Side-chain preferences of a minibinder against an Acinetobacter phage XkdN-like protein

The surface that the binder covers on its target, a phage XkdN-like protein from Acinetobacter, is formed by several helical segments and their adjoining loops. It mixes aromatic and aliphatic side chains with charged ones, many of them lysines. All structures and effects on binding described here come from computation, and none from experiment.

The target sequence is: MSLINKFLEITEKPRFEVVEVEKLGKIGLRLLTIETRDEWLEAQKNDPKTAFPILMKNTVCDPDSGELVLQELETEQLRKLPAMVEKDLFSKICKANGIKTQVEAKQEEELKNSEAGQN

The starting design, a minibinder of 93 residues, is: SMTAYEKLYEALEEYVEESGDEDLSADDLLYEIYKIMADIFDQEKDYDKDEFYKVVRPKLKKFPEDVQDKILEITYEAYKYGGFSAMVGFDEN

Modelled complex:
């Protein structure tokens, strides 16, 4: 298989993980692409109340098929998600995509310092 | 425009600079505020502004009142509009 065909295969086939999210149960989380990550980050800066809805629309999918399931909901509807569910879902989206937050970097630094101090 | 994380980090850097305390770090203070907000987001409650300020302000008593007010405004905006994701910065590496 040529490198070009490998590239196209990666970009055309939806990639997702199956997770359990509080109150939502078993769902699929599509991996972000450069395009969907950039869309989310831009929304955080320009229109914060649309940011998490955009993230959900581009990631939450059927756990068997990987088809996106929230695309037809309005921002207003998606924003009714309980805060605790939003927090849990966001954490799992980040984990699925290998996204390390500044907070996680700080937590890892503190763990390393604690372990070193035990010697 | 800035995210809630960026606004909060800027406010804490300003406070750390003005304090002149070499032991203070904006990163450490931000992490403390992150933990407060994580607890708030874990509640099965929908706080309005007055309720949010009543719950969060006591946790900020180590700060001067003007700094408390800045933190409350930013964190309430994140809580009400931006969501928990607005409270975190990203490692761009």
């Amino acid at each position: 298989m040529s490198l070009i065909n490998k590239f196209l295969e990666i970009t055309e086939k939806p990639r997702f993980e199956v997770v359990e999210v509080e109150k939502l149960g078993k769902i699929g989380l599509r991996l972000l692409t450069i395009e969907t990550r950039d869309e989310w980050l831009e929304a955080q800066k320009n229109d914060p109340k649309t940011a998490f809805p955009i993230l959900m629309k581009n990631t939450v999918c059927d756990p068997d098929s990987g088809e996106l399931v929230l695309q037809e909901l309005e921002t207003e509807q998606l924003r009714k998600l309980p805060a605790m569910v939003e927090k849990d879902l966001f954490s799992k989206i980040c984990k699925a995509n290998g996204i390390k937050t500044q907070v996680e970097a700080k937590q890892e630094e503190e763990l390393k310092n604690s372990e070193a101090g035990q010697n | 425009s800035m995210t809630a994380y960026e606004k909060l980090y800027e406010a804490l850097e300003e406070y750390v600079e003005e304090s002149g305390d070499e032991d203070l770090s904006a990163d450490d203070l931000l992490y403390e505020i992150y933990k407060i907000m994580a607890d708030i987001f874990d509640q099965e409650k929908d706080y309005d502004k007055d309720e949010f300020y009543k719950v969060v302000r006591p946790k900020l008593k180590k700060f001067p009142e003007d700094v408390q007010d800045k933190i409350l405004e930013i964190t309430y905006e994140a809580y009400k509009y931006g969501g928990f994701s607005a409270m975190v910065g990203f490692d761009e590496n």

The first variant combines Glu6Lys and Phe84Ala. Glu6, in the binder's first helix, only grazes target Lys45, while Phe84, in its C-terminal loop, rests on target Lys87 and hydrogen-bonds through its backbone to target Glu86. Introducing the pair is predicted to lower binding sharply. No reliable bound arrangement emerges, so lost packing on target Lys87 is only a possible cause.

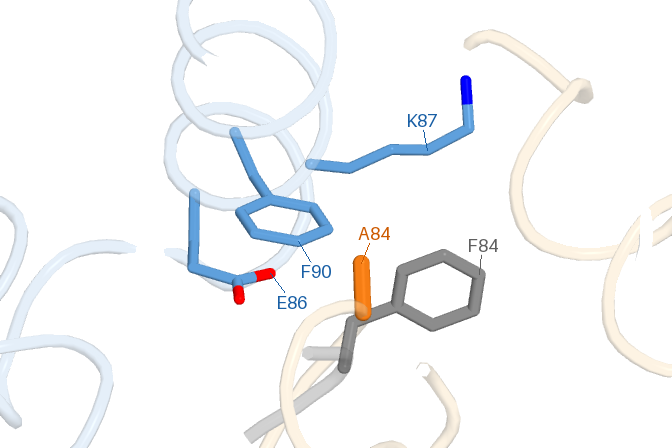
Phe84Ala is shown beside target Glu86, Lys87 and Phe90, with the old side chain gray, the new one orange and the target's residues blue. Here and below, any dashes link polar atoms that lie close in one sampled model; the text counts only contacts that most of the models share.

Phe41Ala and Ser85Leu alter a second-helix ring lying against target Ala83 and Lys87 and a loop serine touching target Phe90. Set against the starting design, this variant has far inferior predicted binding. It cannot be placed with confidence; alanine may leave a gap, or leucine may crowd the loop.

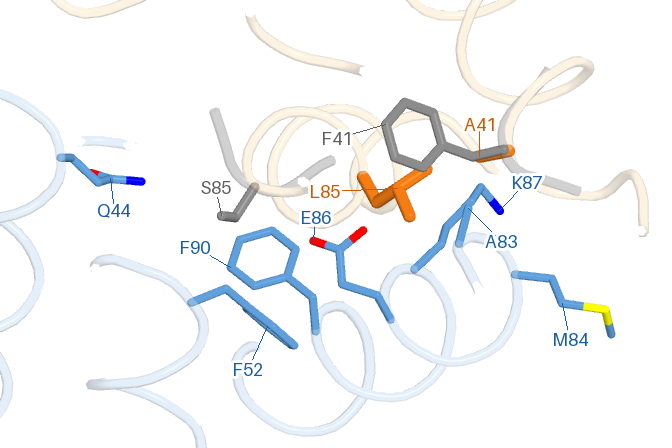
Ser85Leu and Phe41Ala are laid onto the earlier design's pose, near target Phe52, Ala83, Lys87 and Phe90.

Met2Asp, Asp42Tyr and Val88His come together. Met2 brushes target Lys45, Asp42 in the second helix forms a salt bridge with target Lys87, and Val88 in the loop meets target Phe90 and Thr101. In this variant, modelled recognition of the target is poorer. Its position is uncertain, but losing a charge pair and putting a polar ring at a hydrophobic contact could both be costly.

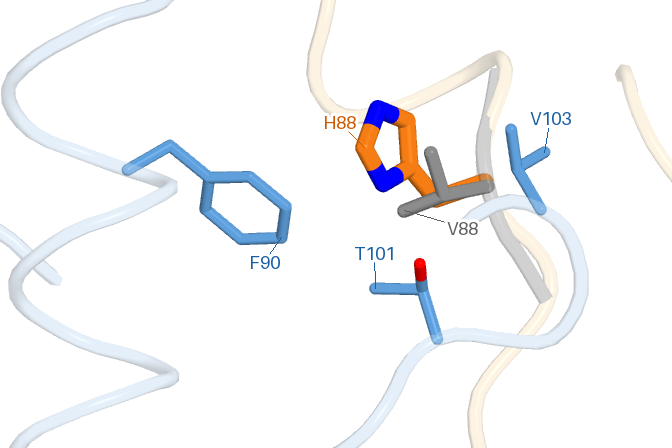
Val88His is shown with target Phe90, Thr101 and Val103.

Val88Leu changes the same valine, and Asp91His changes a loop residue whose backbone pairs with that of target Lys100. Swapped into the starting design, they impair computed binding. No dependable structure is available to explain why.

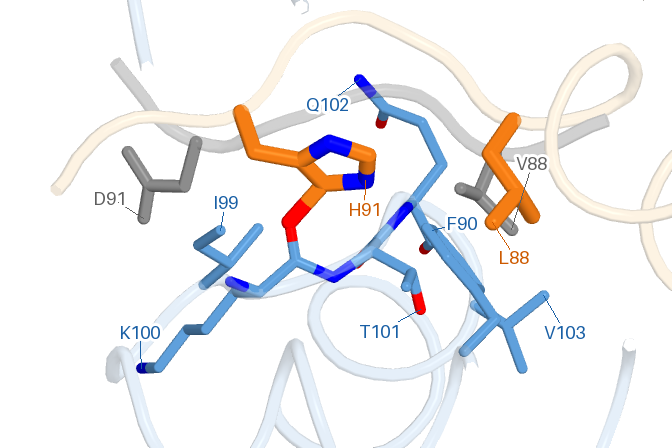
Asp91His and Val88Leu are shown with target Phe90 and Ile99 through Val103.

Ser1Gly replaces a residue hydrogen-bonded to the backbone of target Lys45, and Asp28Glu lengthens a second-helix acid paired with target Lys106. Together they leave predicted binding about where it was, and the starting design is retained. Glu28 keeps the salt bridge, while the serine's bond and the backbone pairing with target Lys100 disappear. Either acid apparently reaches the flexible Lys106 side chain.

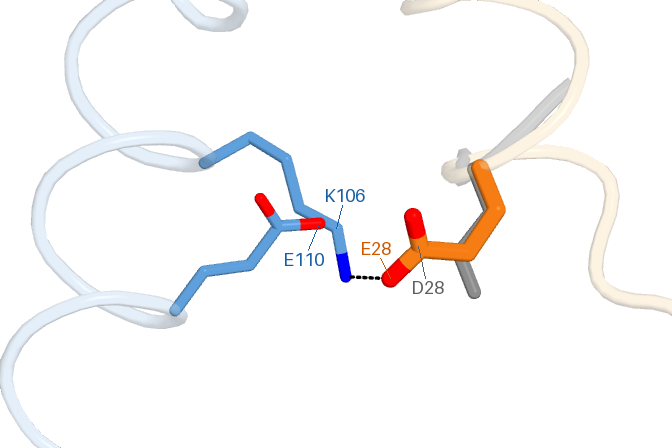
Asp28Glu is shown with target Lys106 and Glu110.

The next variant carries Ala4Ile, Ala38Glu and Phe84Met. Ala4, in the first helix, has no lasting target contact; Ala38, in the second, scarcely reaches target Lys87, against which Phe84 lies. Introducing all three is predicted to raise binding greatly, and they are carried forward in the best design so far. Ile4 now rests on target Pro48, Glu38 forms a salt bridge with target Lys87, and binder Met84 preserves the contacts of the ring it replaces. Added hydrophobic and charge complementarity plausibly outweighs the contacts that binder Tyr31 and Phe41 give up, though no single substitution can be credited.

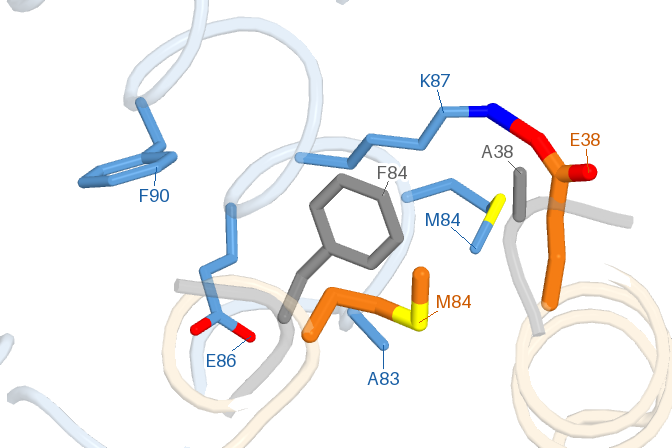
Phe84Met and Ala38Glu are shown with target Ala83, Met84, Glu86, Lys87 and Phe90.

Tyr9Arg and Tyr81Glu replace a first-helix tyrosine with no stable partner and a fourth-helix tyrosine lying on target Lys49. Compared with the best design so far, this variant has superior predicted binding, and both substitutions are kept. Arg9 grazes target Gln102, while Glu81 stays against target Lys49 and bonds through its backbone to target Arg79. An acid may suit these basic neighbours, although no salt bridge appears and Arg9 may also contribute.

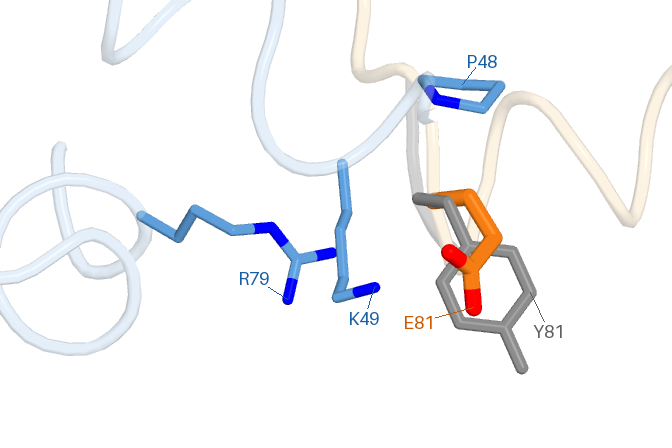
Tyr81Glu is shown with target Pro48, Lys49 and Arg79.

Arg9Asn and Gly89Asn both lie near target Gln102, which the arginine brushes and the loop glycine engages backbone to backbone. In this variant, predicted recognition is poorer. Asn9 loses touch with the target, yet Asn89 keeps the pairing and adds a backbone hydrogen bond. The contacts do not explain the decline; the loop may need glycine's conformational freedom.

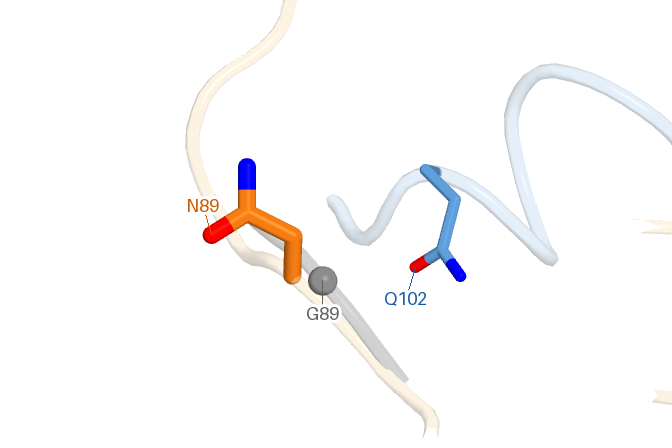
Gly89Asn is shown with target Gln102.

Thr3Ser and Phe90Ile act at opposite ends of the binder. Thr3 lies on target Gln44 and Lys45, and binder Phe90 sits among target Trp40, Phe90, Ile99 and Thr101. Swapped into the best design so far, they boost computed binding and are carried forward. Ser3 keeps the threonine's partners, Ile90 touches just target Trp40 and Ile99, and binder Ser1 and Tyr5 regain contacts with target Lys45 and Gln102, respectively. A smaller hydrophobic side chain may let the binder settle more comfortably, but the two substitutions are not tested separately.

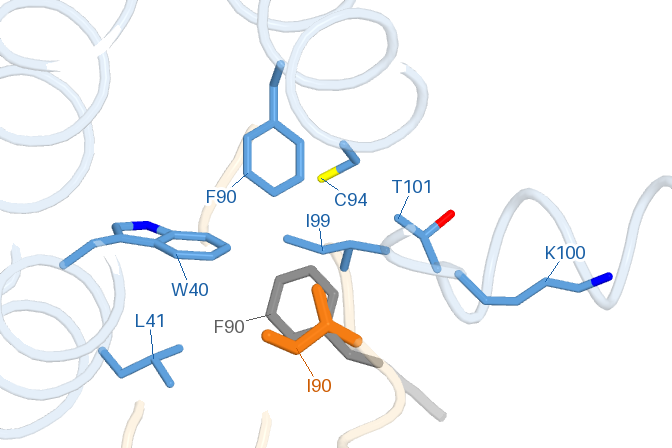
Phe90Ile is shown with target Trp40, Leu41, Phe90, Ile99 and Thr101.

Phe41Leu is next paired with Ser85Leu. Phe41 now rests on target Ala83, while Ser85 touches target Phe90 and hydrogen-bonds to target Glu86 through both side chain and backbone. Placed in the best design so far, the pair shifts predicted binding very unfavorably. Leu41 hardly reaches target Ala83, and Leu85 lies against target Phe52, Glu86 and Phe90 without the serine's bonds. Binder Met84 also loses its bond to target Glu86, suggesting that extra nonpolar contact cannot replace this polar network.

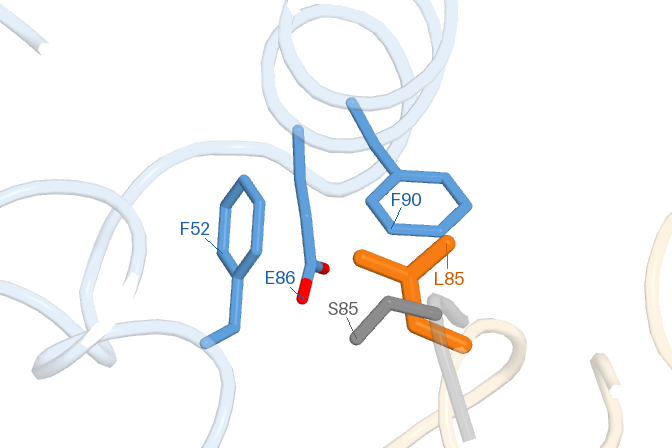
Ser85Leu is shown with target Phe52, Glu86 and Phe90.

Ser85Lys and Gly89Asn alter the loop residues bonded to target Glu86 and Gln102. Introducing them is expected to lower binding severely. No trustworthy complex results, but the loss exceeds that of the earlier Gly89Asn variant, which points tentatively to the replacement of the small serine.

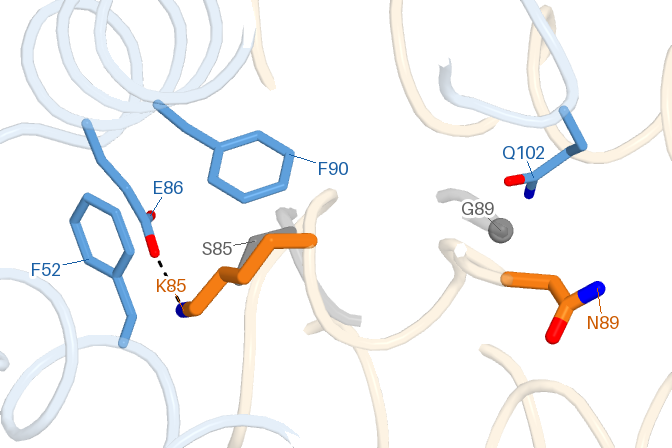
Ser85Lys and Gly89Asn are shown with target Phe52, Glu86, Phe90 and Gln102.

Glu81Trp and Gly82His enlarge neighbours in the fourth helix, where the Glu81 backbone bonds to target Arg79 and Gly82 skims target Pro48 and Glu86. Against the best design so far, modelled binding is far inferior. Trp81 keeps its backbone bond, and His82 presses on target Pro48 and Lys49, hydrogen-bonding to their backbones. However, binder Ile4 leaves target Pro48 and binder Lys80 loses its bond to target Arg79, as though the added bulk displaces established contacts.

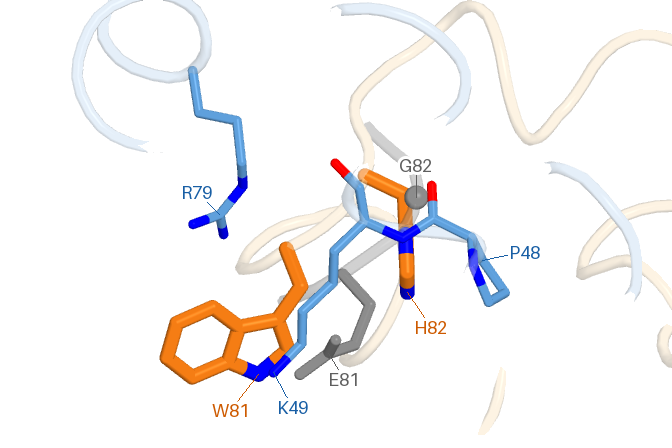
Gly82His and Glu81Trp are shown with target Pro48, Lys49 and Arg79.

Gly82Leu, Val88Asp and Gly89Thr replace the glycine near target Pro48, the valine now touching target Phe90, Thr101 and Val103, and the glycine paired with target Gln102. In this variant, predicted recognition is much poorer. Its placement is unresolved; crowding at either glycine site and a charge on hydrophobic surface are plausible causes.

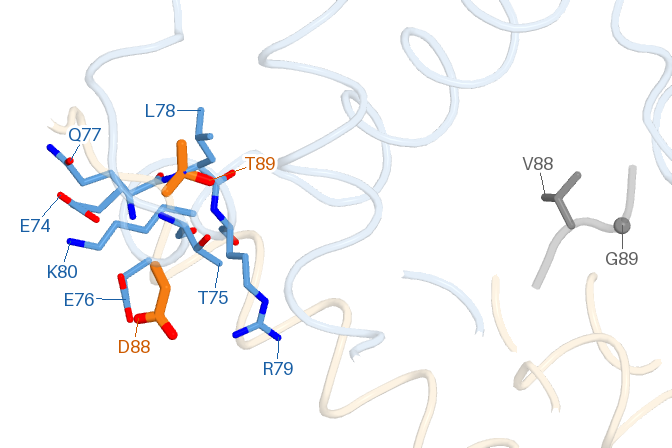
Val88Asp and Gly89Thr are laid onto the earlier design's pose, with target Glu74 through Lys80 drawn.

Glu38Ala and Ile90Tyr change the acid paired with target Lys87 and the isoleucine against target Trp40 and Ile99. Swapped into the best design so far, they impair predicted binding. Ala38 forfeits the salt bridge, whereas Tyr90 additionally reaches target Leu41 and Thr101 and hydrogen-bonds to target Gln44. Either the lost charge pair outweighs these gains or the larger ring fits less well.

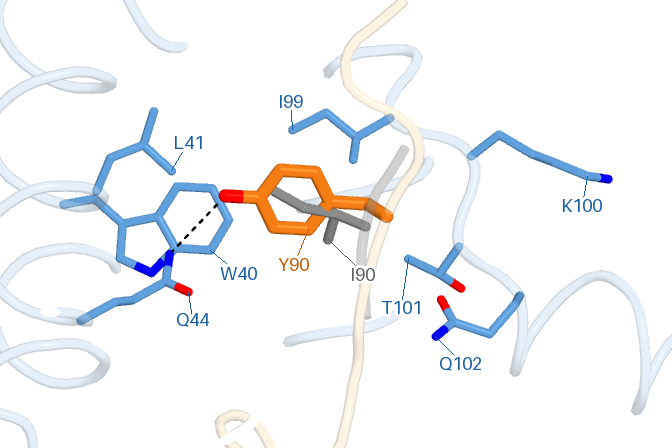
Ile90Tyr is shown with target Trp40, Leu41, Gln44, Ile99 and Thr101.

Glu38Trp and Glu81Phe put aromatic rings in place of the acids that contact target Lys87 and Arg79. In the best design so far, they shift computed binding unfavorably. Trp38 spreads over target Ala83, Met84 and Lys87 with no salt bridge, and Phe81 leans on target Lys49 without the bond to target Arg79. These basic sites seem to prefer opposite charge to broad packing.

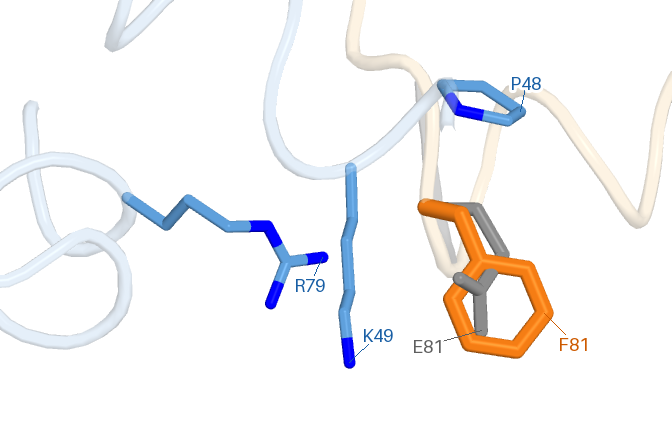
Glu81Phe is shown with target Pro48, Lys49 and Arg79.

Glu81Arg and Gly82Leu return to the residues beside target Arg79 and Pro48. Introducing them is predicted to lower binding steeply. Arg81 retains the backbone bond and Leu82 meets target Pro48 and Lys49, but binder Ile4 and Lys80 again lose their partners. The same disturbance with different side chains suggests that there is little room at binder position 82, although position 81 changes both times.

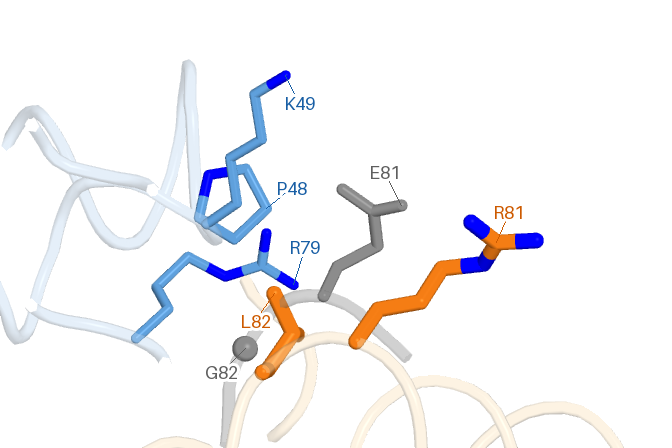
Glu81Arg and Gly82Leu are shown with target Pro48, Lys49 and Arg79.

Phe41Ile, Glu44Arg and Glu81Asp affect the ring on target Ala83, a loop acid grazing target Pro82, and the residue bonded to target Arg79. Set against the best design so far, the variant has inferior predicted binding. Ile41 touches target Ala83 and Met84, Arg44 skims that methionine, and Asp81 keeps its backbone bond while meeting target Lys49. These contacts offer no clear explanation.

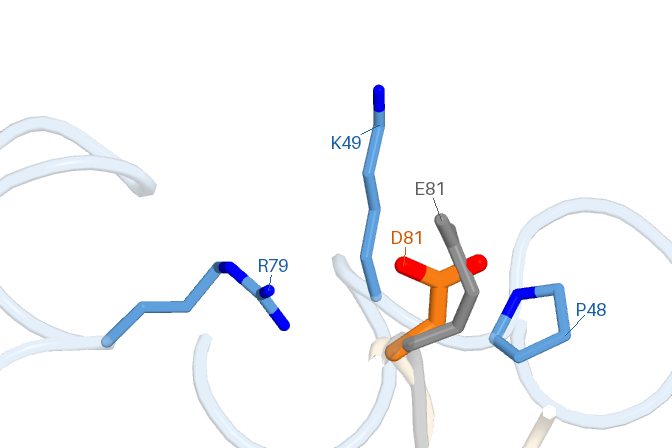
Glu81Asp is shown with target Pro48, Lys49 and Arg79.

Another variant combines Glu44Trp, Lys80Gln and Met87Asn. Glu44 lies near target Pro82, Lys80 in the fourth helix bonds through its backbone to target Arg79, and Met87 in the C-terminal loop has no persistent target contact. In this variant, modelled recognition is far poorer. With no reliable complex, the cause remains open.

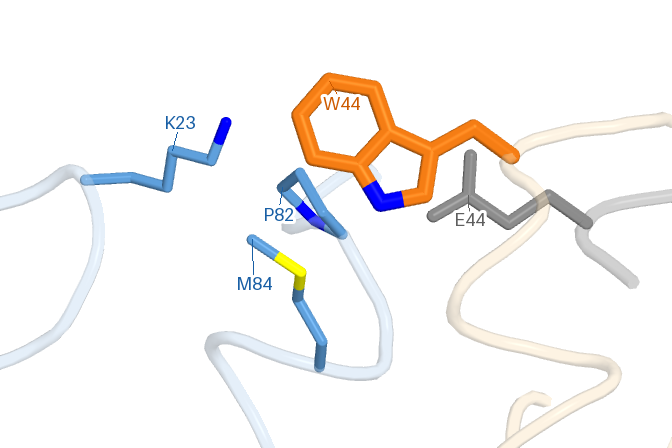
Glu44Trp is shown with target Lys23, Pro82 and Met84.

Glu38Gln and Phe41Asn place neutral amides at the salt bridge to target Lys87 and the contact with target Ala83. Swapped into the best design so far, they greatly impair predicted binding. Gln38 still hydrogen-bonds to the lysine and Asn41 still touches the alanine, but binder Asp42 parts from target Met84, and binder Met84 from target Lys87. Losing charge and hydrophobic bulk together probably loosens this patch.

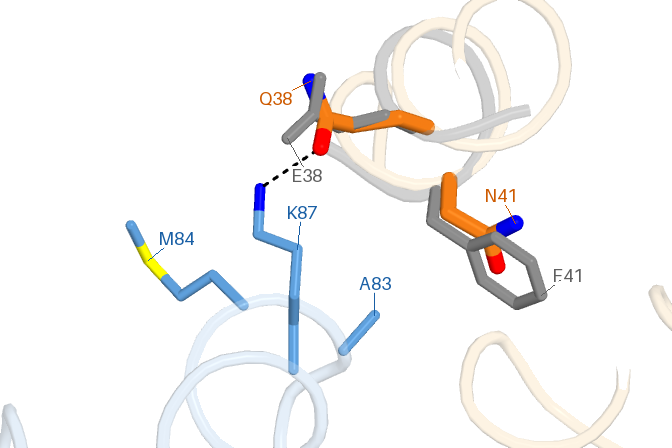
Glu38Gln and Phe41Asn are shown with target Ala83, Met84 and Lys87.

The best design overall carries Thr3Ser, Ala4Ile, Tyr9Arg, Ala38Glu, Tyr81Glu, Phe84Met and Phe90Ile. Its predicted binding is far better than that of the starting design, and its interface is modelled with confidence.

Its sequence is: SMSIYEKLREALEEYVEESGDEDLSADDLLYEIYKIMEDIFDQEKDYDKDEFYKVVRPKLKKFPEDVQDKILEITYEAYKEGGMSAMVGIDEN

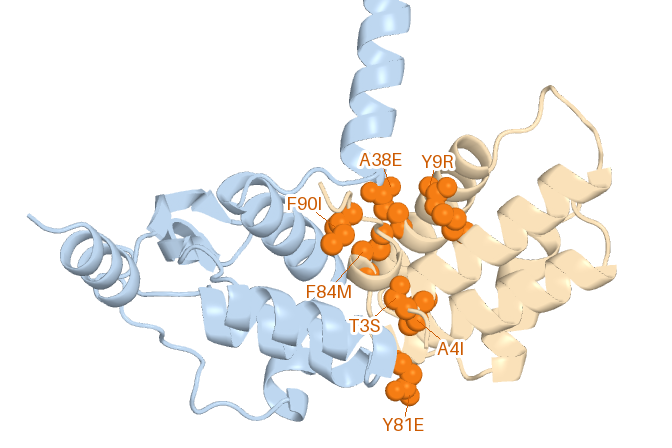
The whole final complex is shown with the target pale blue, the binder pale orange and the side chains that differ from the start as orange spheres.

The predictions favor a binder whose C-terminal loop follows the target closely: methionine at position 84 against target Lys87, serine at 85 bonded to target Glu86, valine at 88 on target Phe90, and isoleucine at 90 against target Trp40 and Ile99. Binder Gly89 and Asp91 add backbone pairing with target Gln102 and Lys100. On the binder's helices, the favored choices are an aliphatic side chain at 4 for target Pro48, acids at 28 and 38 for target Lys106 and Lys87, phenylalanine at 41 on target Ala83, and glutamate at 81 near target Lys49 and Arg79.

Because every variant changes several residues, each preference remains an inference. Taken together, the predictions argue against bulk at binder positions 82 and 85, replacing Val88 or Gly89, neutralizing Glu38 and removing the Phe41 ring. They favor matched charges and compact side chains that preserve backbone hydrogen bonds over larger residues that merely touch more of the target.